The target was the D-isomer specific 2-hydroxyacid dehydrogenase catalytic domain-containing protein from Actinomycetota.

Target sequence, possibly a single domain: MSVVAYAPDLIDRSKLSAAAPELRFVNRPGDLAAAAVGAELVVVDLARPGVLEVLAEVTAVARVIGFGSHVDRATLEQADAAGCEAMPRSQFFRSLGELLSP

Starting nanobody, numbered sequentially along the chain: QVQLQESGGGLVQAGGSLRLSCTTSGFRNLIVSLSWFRQAPGEEREFVGEIKVFLERTRYADSVKGRFTISRDNAKNTFYLQMNSLKTEDTAVYYCARPERGVFDRYNPEYYDPWGQGTQVTVSS

All structures and outcomes below were computed, and none was measured.

## Round 1: Positions 28, 30 and 55

Arg28Leu+Leu30Asn+Leu55Tyr altered the binder's CDR1 and CDR2 loops. Arg28 had hydrogen-bonded to the backbone of target Ser101, and Leu30 had rested against target Glu98 and Leu99. Leu55 had contacted target Leu76, Asp80 and Ala86, with a backbone hydrogen bond to Arg73. The variant was predicted to be far less able to bind. No reliable binding mode emerged, leaving the cause unresolved.

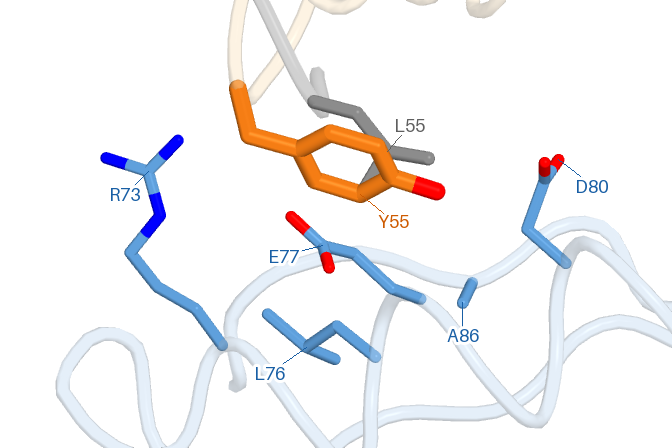
Leu55Tyr near target Arg73, Leu76 and Asp80, with the old side chain gray, the new one orange and target residues blue. The close-ups each come from a single predicted structure, whose polar contacts are dashed; the description keeps to bonds found in a majority of the models.

## Round 2: Positions 52, 100 and 104

Before Lys52Arg+Glu100Asn+Phe104Gly, Lys52 formed a salt bridge with target Asp80, Glu100 had no stable partner, and Phe104 lay against target Ala82. After the swaps, predicted affinity was higher, and this design became the baseline. Arg52 kept the bridge, while Asn100 and Gly104 only grazed the target. Binder Gly102 gained a backbone-to-backbone hydrogen bond with target Thr59, perhaps because a less bulky, more flexible CDR3 could settle differently.

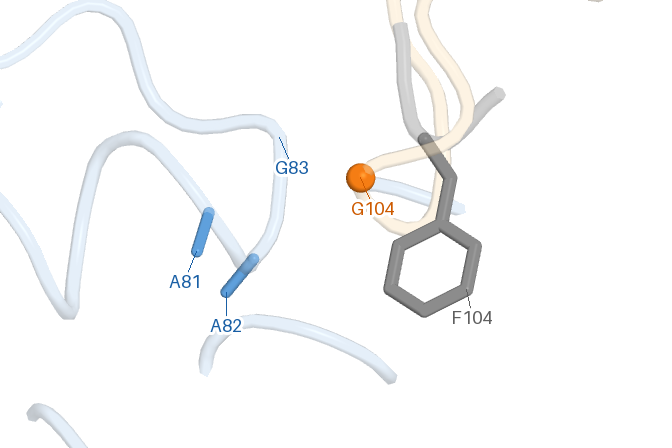
Phe104Gly near target Ala81, Ala82 and Gly83.

## Round 3: Positions 55 and 100

Leu55Tyr+Asn100Trp enlarged a leucine contacting target Arg73, Leu76 and Asp80, and an asparagine skimming target Ala62 and Arg63. In our computational screen, the pair was predicted to weaken binding greatly. The binder shifted: Tyr55 leaned on target Arg73 and Leu76 without the backbone hydrogen bond, and Trp100 scarcely reached target Arg63. Either ring may have been too bulky.

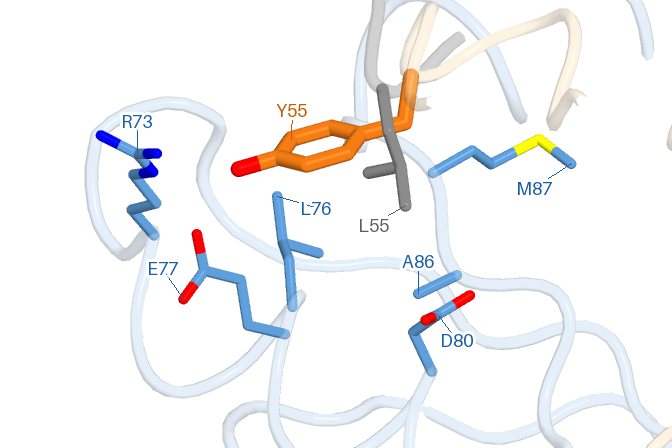
Leu55Tyr beside target Arg73, Leu76 and Asp80.

## Round 4: Positions 55, 59 and 103

Leu55Gln+Arg59Gly+Val103Met replaced the same leucine, an arginine brushing target Glu77 and Asp80, and a valine against target Ala60. The variant was expected to bind much less well. It could not be placed reliably, so a cost of polarity at binder position 55 remained only one possibility.

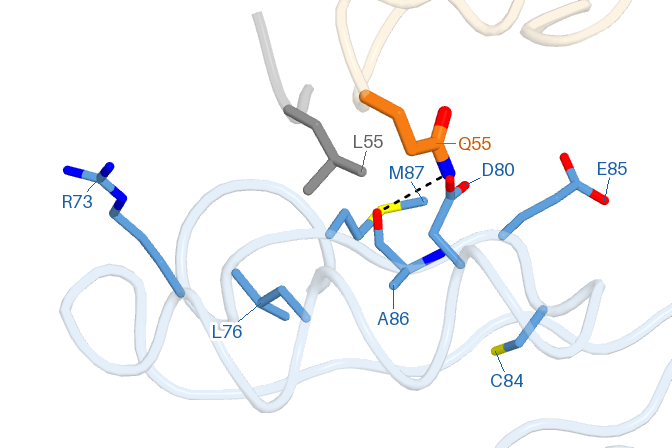
Leu55Gln near target Arg73, Leu76 and Asp80.

## Round 5: Positions 28, 33 and 57

Before Arg28Asn+Ser33Thr+Arg57Ile, Arg28 grazed target Glu98 and Ser101, Ser33 hydrogen-bonded to target Glu85, and Arg57 formed salt bridges with target Glu77 and Asp80. Afterwards, computed affinity was higher, and all three swaps were carried forward. Asn28 bonded to the backbone of target Ser101, Thr33 kept its hydrogen bond, and Ile57 made little contact. Binder Val32 now met target Glu85 and Met87, binder Arg59 paired with target Asp80, and binder Glu50 no longer sat near that like charge. These changes plausibly outweighed the lost bridges.

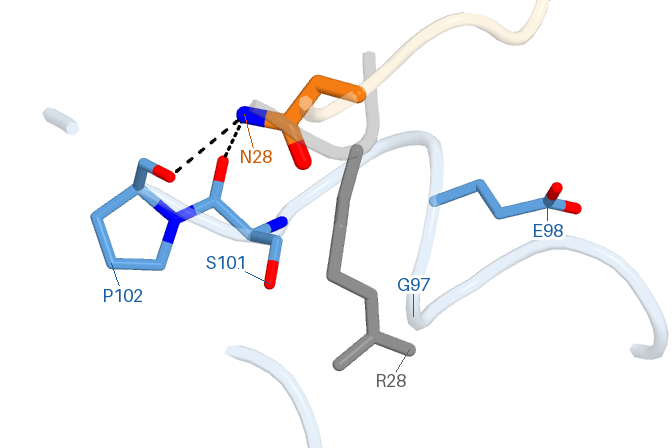
Arg28Asn near target Glu98, Ser101 and Pro102.

## Round 6: Positions 54 and 99

Phe54Asn+Pro99Tyr replaced a ring lying against target Met87 and Gln91 and a proline just reaching target Arg63 and Glu85. The swaps were predicted to weaken binding severely. No dependable complex was obtained, so neither lost aromatic packing nor a reshaped CDR3 could be established as the cause.

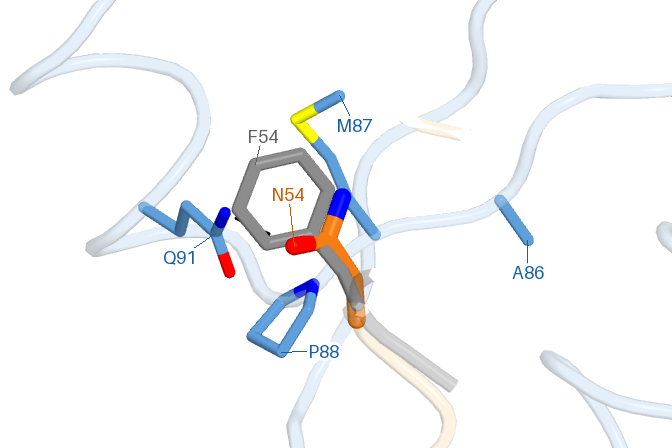
Phe54Asn near target Met87, Pro88 and Gln91.

## Round 7: Positions 28 and 54

Asn28Arg+Phe54Tyr changed the asparagine bonded to target Ser101 and the ring on target Met87 and Gln91. The variant was predicted to be better able to bind and became the baseline. Arg28 now lay along target Met1, Leu99 and Leu100, and Tyr54 added target Pro88 to the ring's contacts. Binder Phe27 and Arg98 gained packing against target Pro102 and Arg63, respectively, and binder Leu30 formed a backbone hydrogen bond with target Glu98. Closer seating of CDR1 probably helped, although neither swap was tested alone.

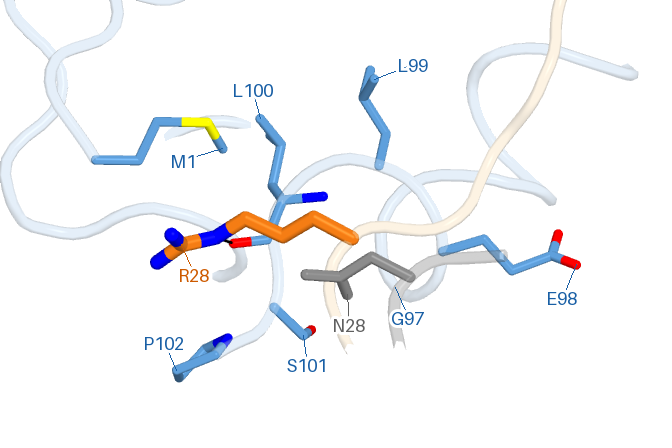
Asn28Arg near target Met1, Leu99, Leu100 and Ser101.

## Round 8: Positions 98 and 99

Arg98Tyr+Pro99Gly replaced an arginine pressed against the like-charged target Arg63 and a proline brushing target Arg63 and Glu85. After the swaps, modelled affinity was far lower. Both new residues made only faint contact, and binder Phe27 and Arg28 lost packing. Any relief of repulsion was apparently outweighed, perhaps because the base of CDR3 helped position CDR1.

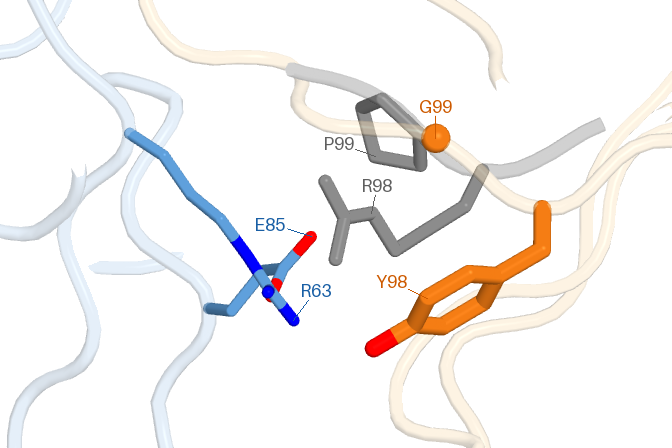
Arg98Tyr+Pro99Gly near target Arg63 and Glu85.

## Round 9: Positions 52 and 104

Arg52Tyr+Gly104Phe exchanged an arginine paired with target Asp80 and a glycine without lasting contacts. Our screen predicted much weaker binding. No trustworthy binding mode was found, but tyrosine cannot form the salt bridge, which offered a plausible reason.

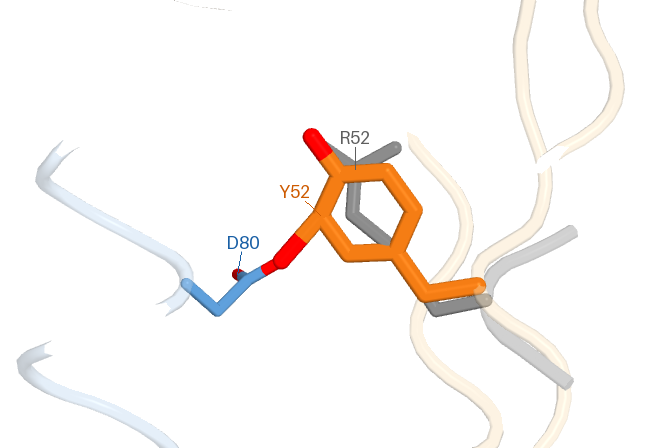
Arg52Tyr near target Asp80.

## Round 10: Positions 27, 32 and 59

Before Phe27Tyr+Val32Thr+Arg59Lys, Phe27 touched target Pro102, Val32 touched target Glu85 and Met87, and Arg59 bridged to target Asp80. The variant was expected to be less able to bind. Tyr27 made only marginal contact and Lys59 none that persisted. Thr32 kept target Met87 and hydrogen-bonded to target Glu85, but binder Thr33 lost its bonds to that glutamate. The new bond thus seemed merely to replace existing ones while a salt bridge disappeared.

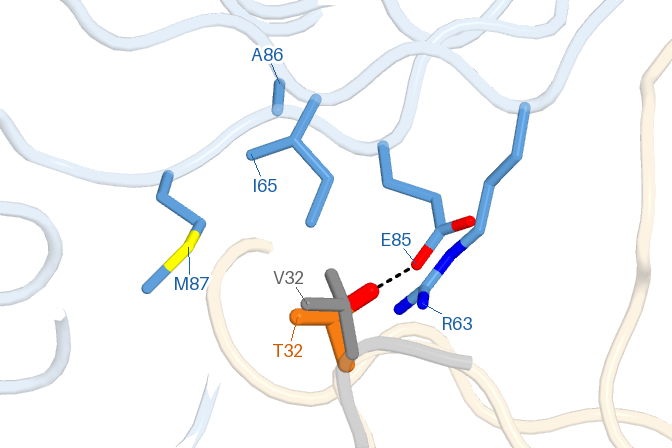
Val32Thr near target Glu85 and Met87.

## Round 11: Positions 28, 54 and 59

Arg28Tyr+Tyr54Asn+Arg59Lys altered the residues contacting, respectively, the target's chain ends, its patch of Met87, Pro88 and Gln91, and its Asp80. Predicted affinity afterwards was much lower. Asn54 retained target Met87 and hydrogen-bonded to target Gln91, but Tyr28 and Lys59 found no stable partners. Binder Phe27, Asn29 and Leu30 also lost contacts, suggesting that CDR1 had loosened.

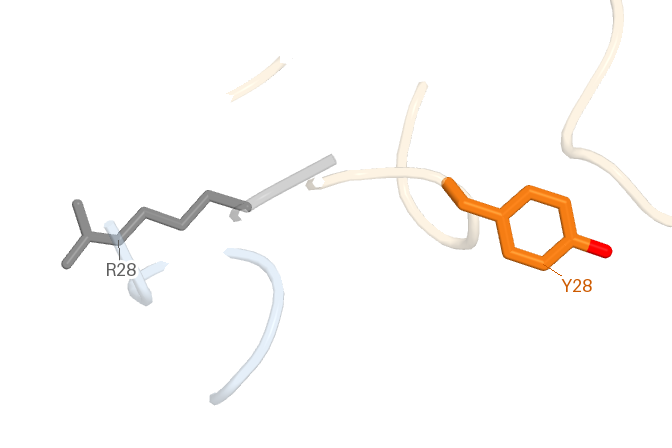
Arg28Tyr, with the old binder overlaid on the new pose and no target residue near enough to draw.

## Round 12: Positions 30 and 55

Leu30Ile+Leu55Asp replaced one leucine spanning target Met87, Ser95, Glu98 and Leu99 and another against target Arg73, Leu76 and Asp80. The pair was predicted to weaken binding sharply. Ile30 retained only packing with target Glu98 and Leu99, and binder Arg28 lost its packing. Asp55 formed a salt bridge with target Arg73, but binder Arg52 now sat near that positive charge too. The new bridge apparently could not replace the leucines' fit and backbone hydrogen bonds.

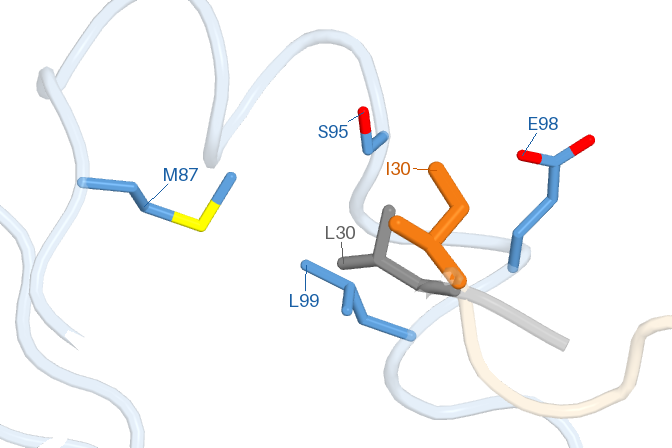
Leu30Ile near target Met87, Ser95, Glu98 and Leu99.

## Round 13: Positions 28, 52 and 100

Arg28Trp+Arg52Asn+Asn100Tyr replaced the arginines at the target's chain ends and its Asp80, plus the asparagine grazing target Ala62 and Arg63. The variant was computed to be far less able to bind. Trp28 made no lasting contact and Tyr100 very little, while Asn52 hydrogen-bonded to target Asp80 and Ala86. New packing elsewhere probably failed to offset the lost salt bridge and CDR1 contacts.

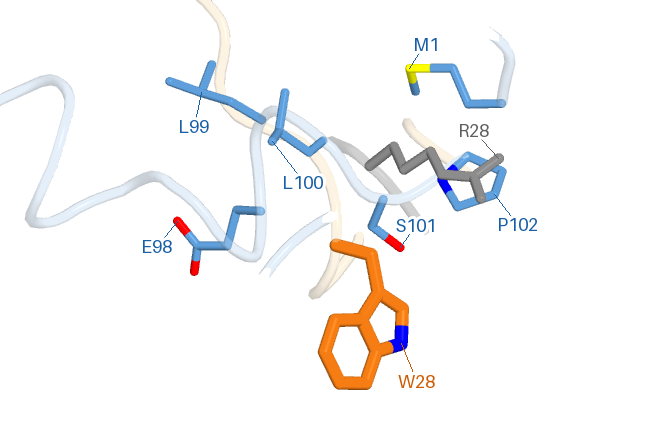
Arg28Trp near target Met1, Leu99 and Leu100.

## Round 14: Positions 52, 54 and 104

Before Arg52Lys+Tyr54Leu+Gly104Asn, Arg52 paired with target Asp80, Tyr54 covered target Met87, Pro88 and Gln91, and Gly104 lacked a steady partner. Afterwards, expected affinity was far lower. Lys52 kept the bridge and Asn104 reached target Thr59, but Leu54 held only target Met87. The binder shifted and lost packing at its Phe27 and Arg28, which may have compounded the loss of the ring.

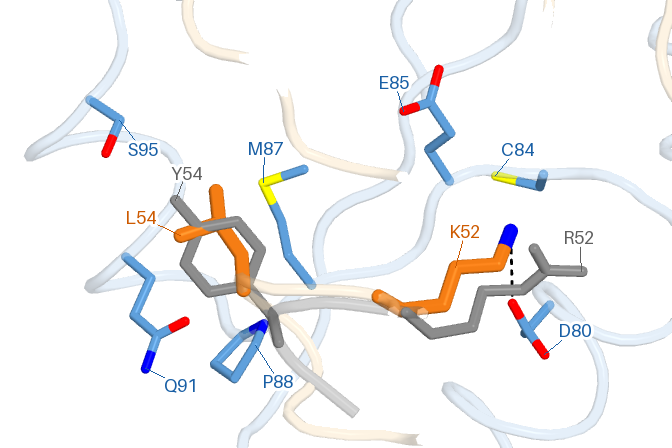
Tyr54Leu+Arg52Lys near target Asp80, Met87, Pro88 and Gln91.

## Round 15: Positions 28 and 57

Arg28Glu+Ile57Gln changed the arginine on target Met1, Leu99 and Leu100 and an isoleucine skimming target Arg73. In our screen, the swaps were predicted to weaken binding greatly. Gln57 hydrogen-bonded to target Glu77, but Glu28 disengaged, and binder Asn29 and Leu30 lost contacts. A shorter, negative side chain may have been ill suited to a nonpolar patch near target Glu98.

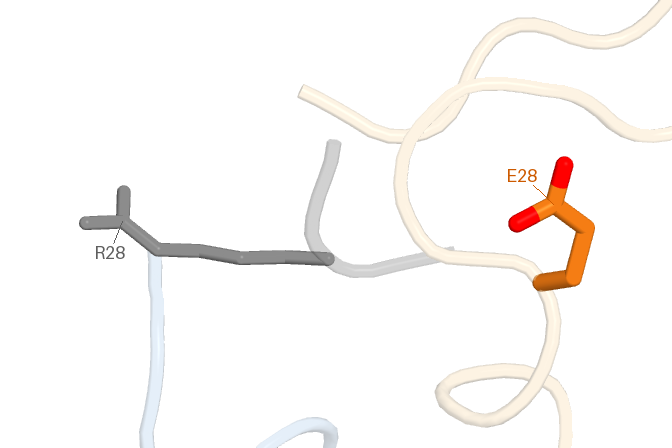
Arg28Glu, with the old binder overlaid on the new pose and no target residue within drawing range.

## Round 16: Positions 54 and 59

Tyr54Trp+Arg59Lys enlarged the ring on target Met87, Pro88 and Gln91 and replaced an arginine bridging to target Asp80. The variant was predicted to bind less well. Trp54 kept the same partners, whereas Lys59 again made no stable contact. The missing salt bridge was the likelier cause, although the swaps were not separated.

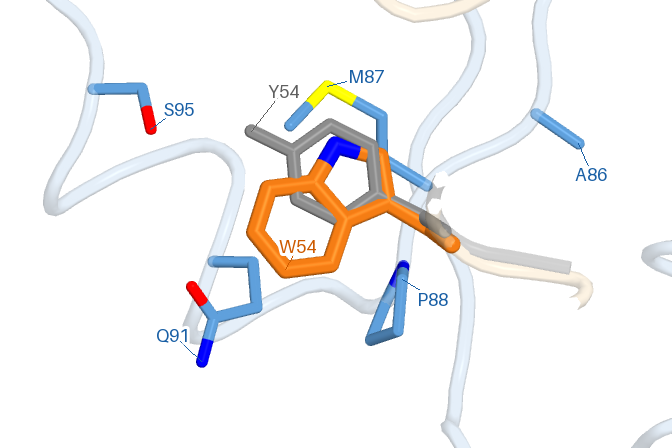
Tyr54Trp near target Met87, Pro88 and Gln91.

## What the predictions favored

The best design came from round 7 and was predicted to bind far better than the start. It carried Ser33Thr+Lys52Arg+Phe54Tyr+Arg57Ile+Glu100Asn+Phe104Gly, with position 28 restored to arginine.

Final sequence: QVQLQESGGGLVQAGGSLRLSCTTSGFRNLIVTLSWFRQAPGEEREFVGEIRVYLEITRYADSVKGRFTISRDNAKNTFYLQMNSLKTEDTAVYYCARPNRGVGDRYNPEYYDPWGQGTQVTVSS

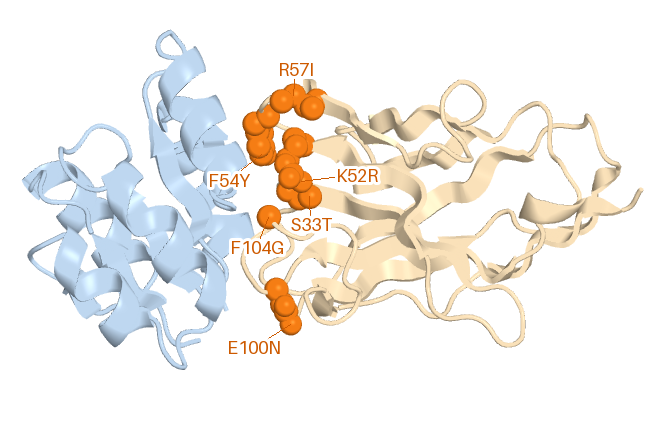
The final complex, with the target pale blue, the binder pale orange and side chains differing from the start as orange spheres.

Because swaps always came in groups, preferences at single positions remained inferences. In CDR1, the predictions favored Phe27 and a long Arg28 against the target's chain ends, with the backbones of Asn29 and Leu30 bonded to target Glu98. They also favored nonpolar Leu30 and Val32 on target Met87, and a small hydroxyl side chain at position 33 for target Glu85.

In CDR2, they favored arginines at 52 and 59 around target Asp80, an aromatic ring at 54 over target Met87, Pro88 and Gln91, and leucine at 55 beside target Leu76. In CDR3, they favored Arg98 and Arg101 against target Arg63 and Ala62, respectively, and glycine at 104, with the Gly102 backbone bonded to target Thr59.

The predictions disfavored binders with aromatic or acidic residues at 28, nonaromatic residues at 54, bulky or polar residues at 55, lysine at 59, no positive charge at 52, or a replacement for Pro99. New polar contacts did not rescue predicted binding when CDR1 lost its hold.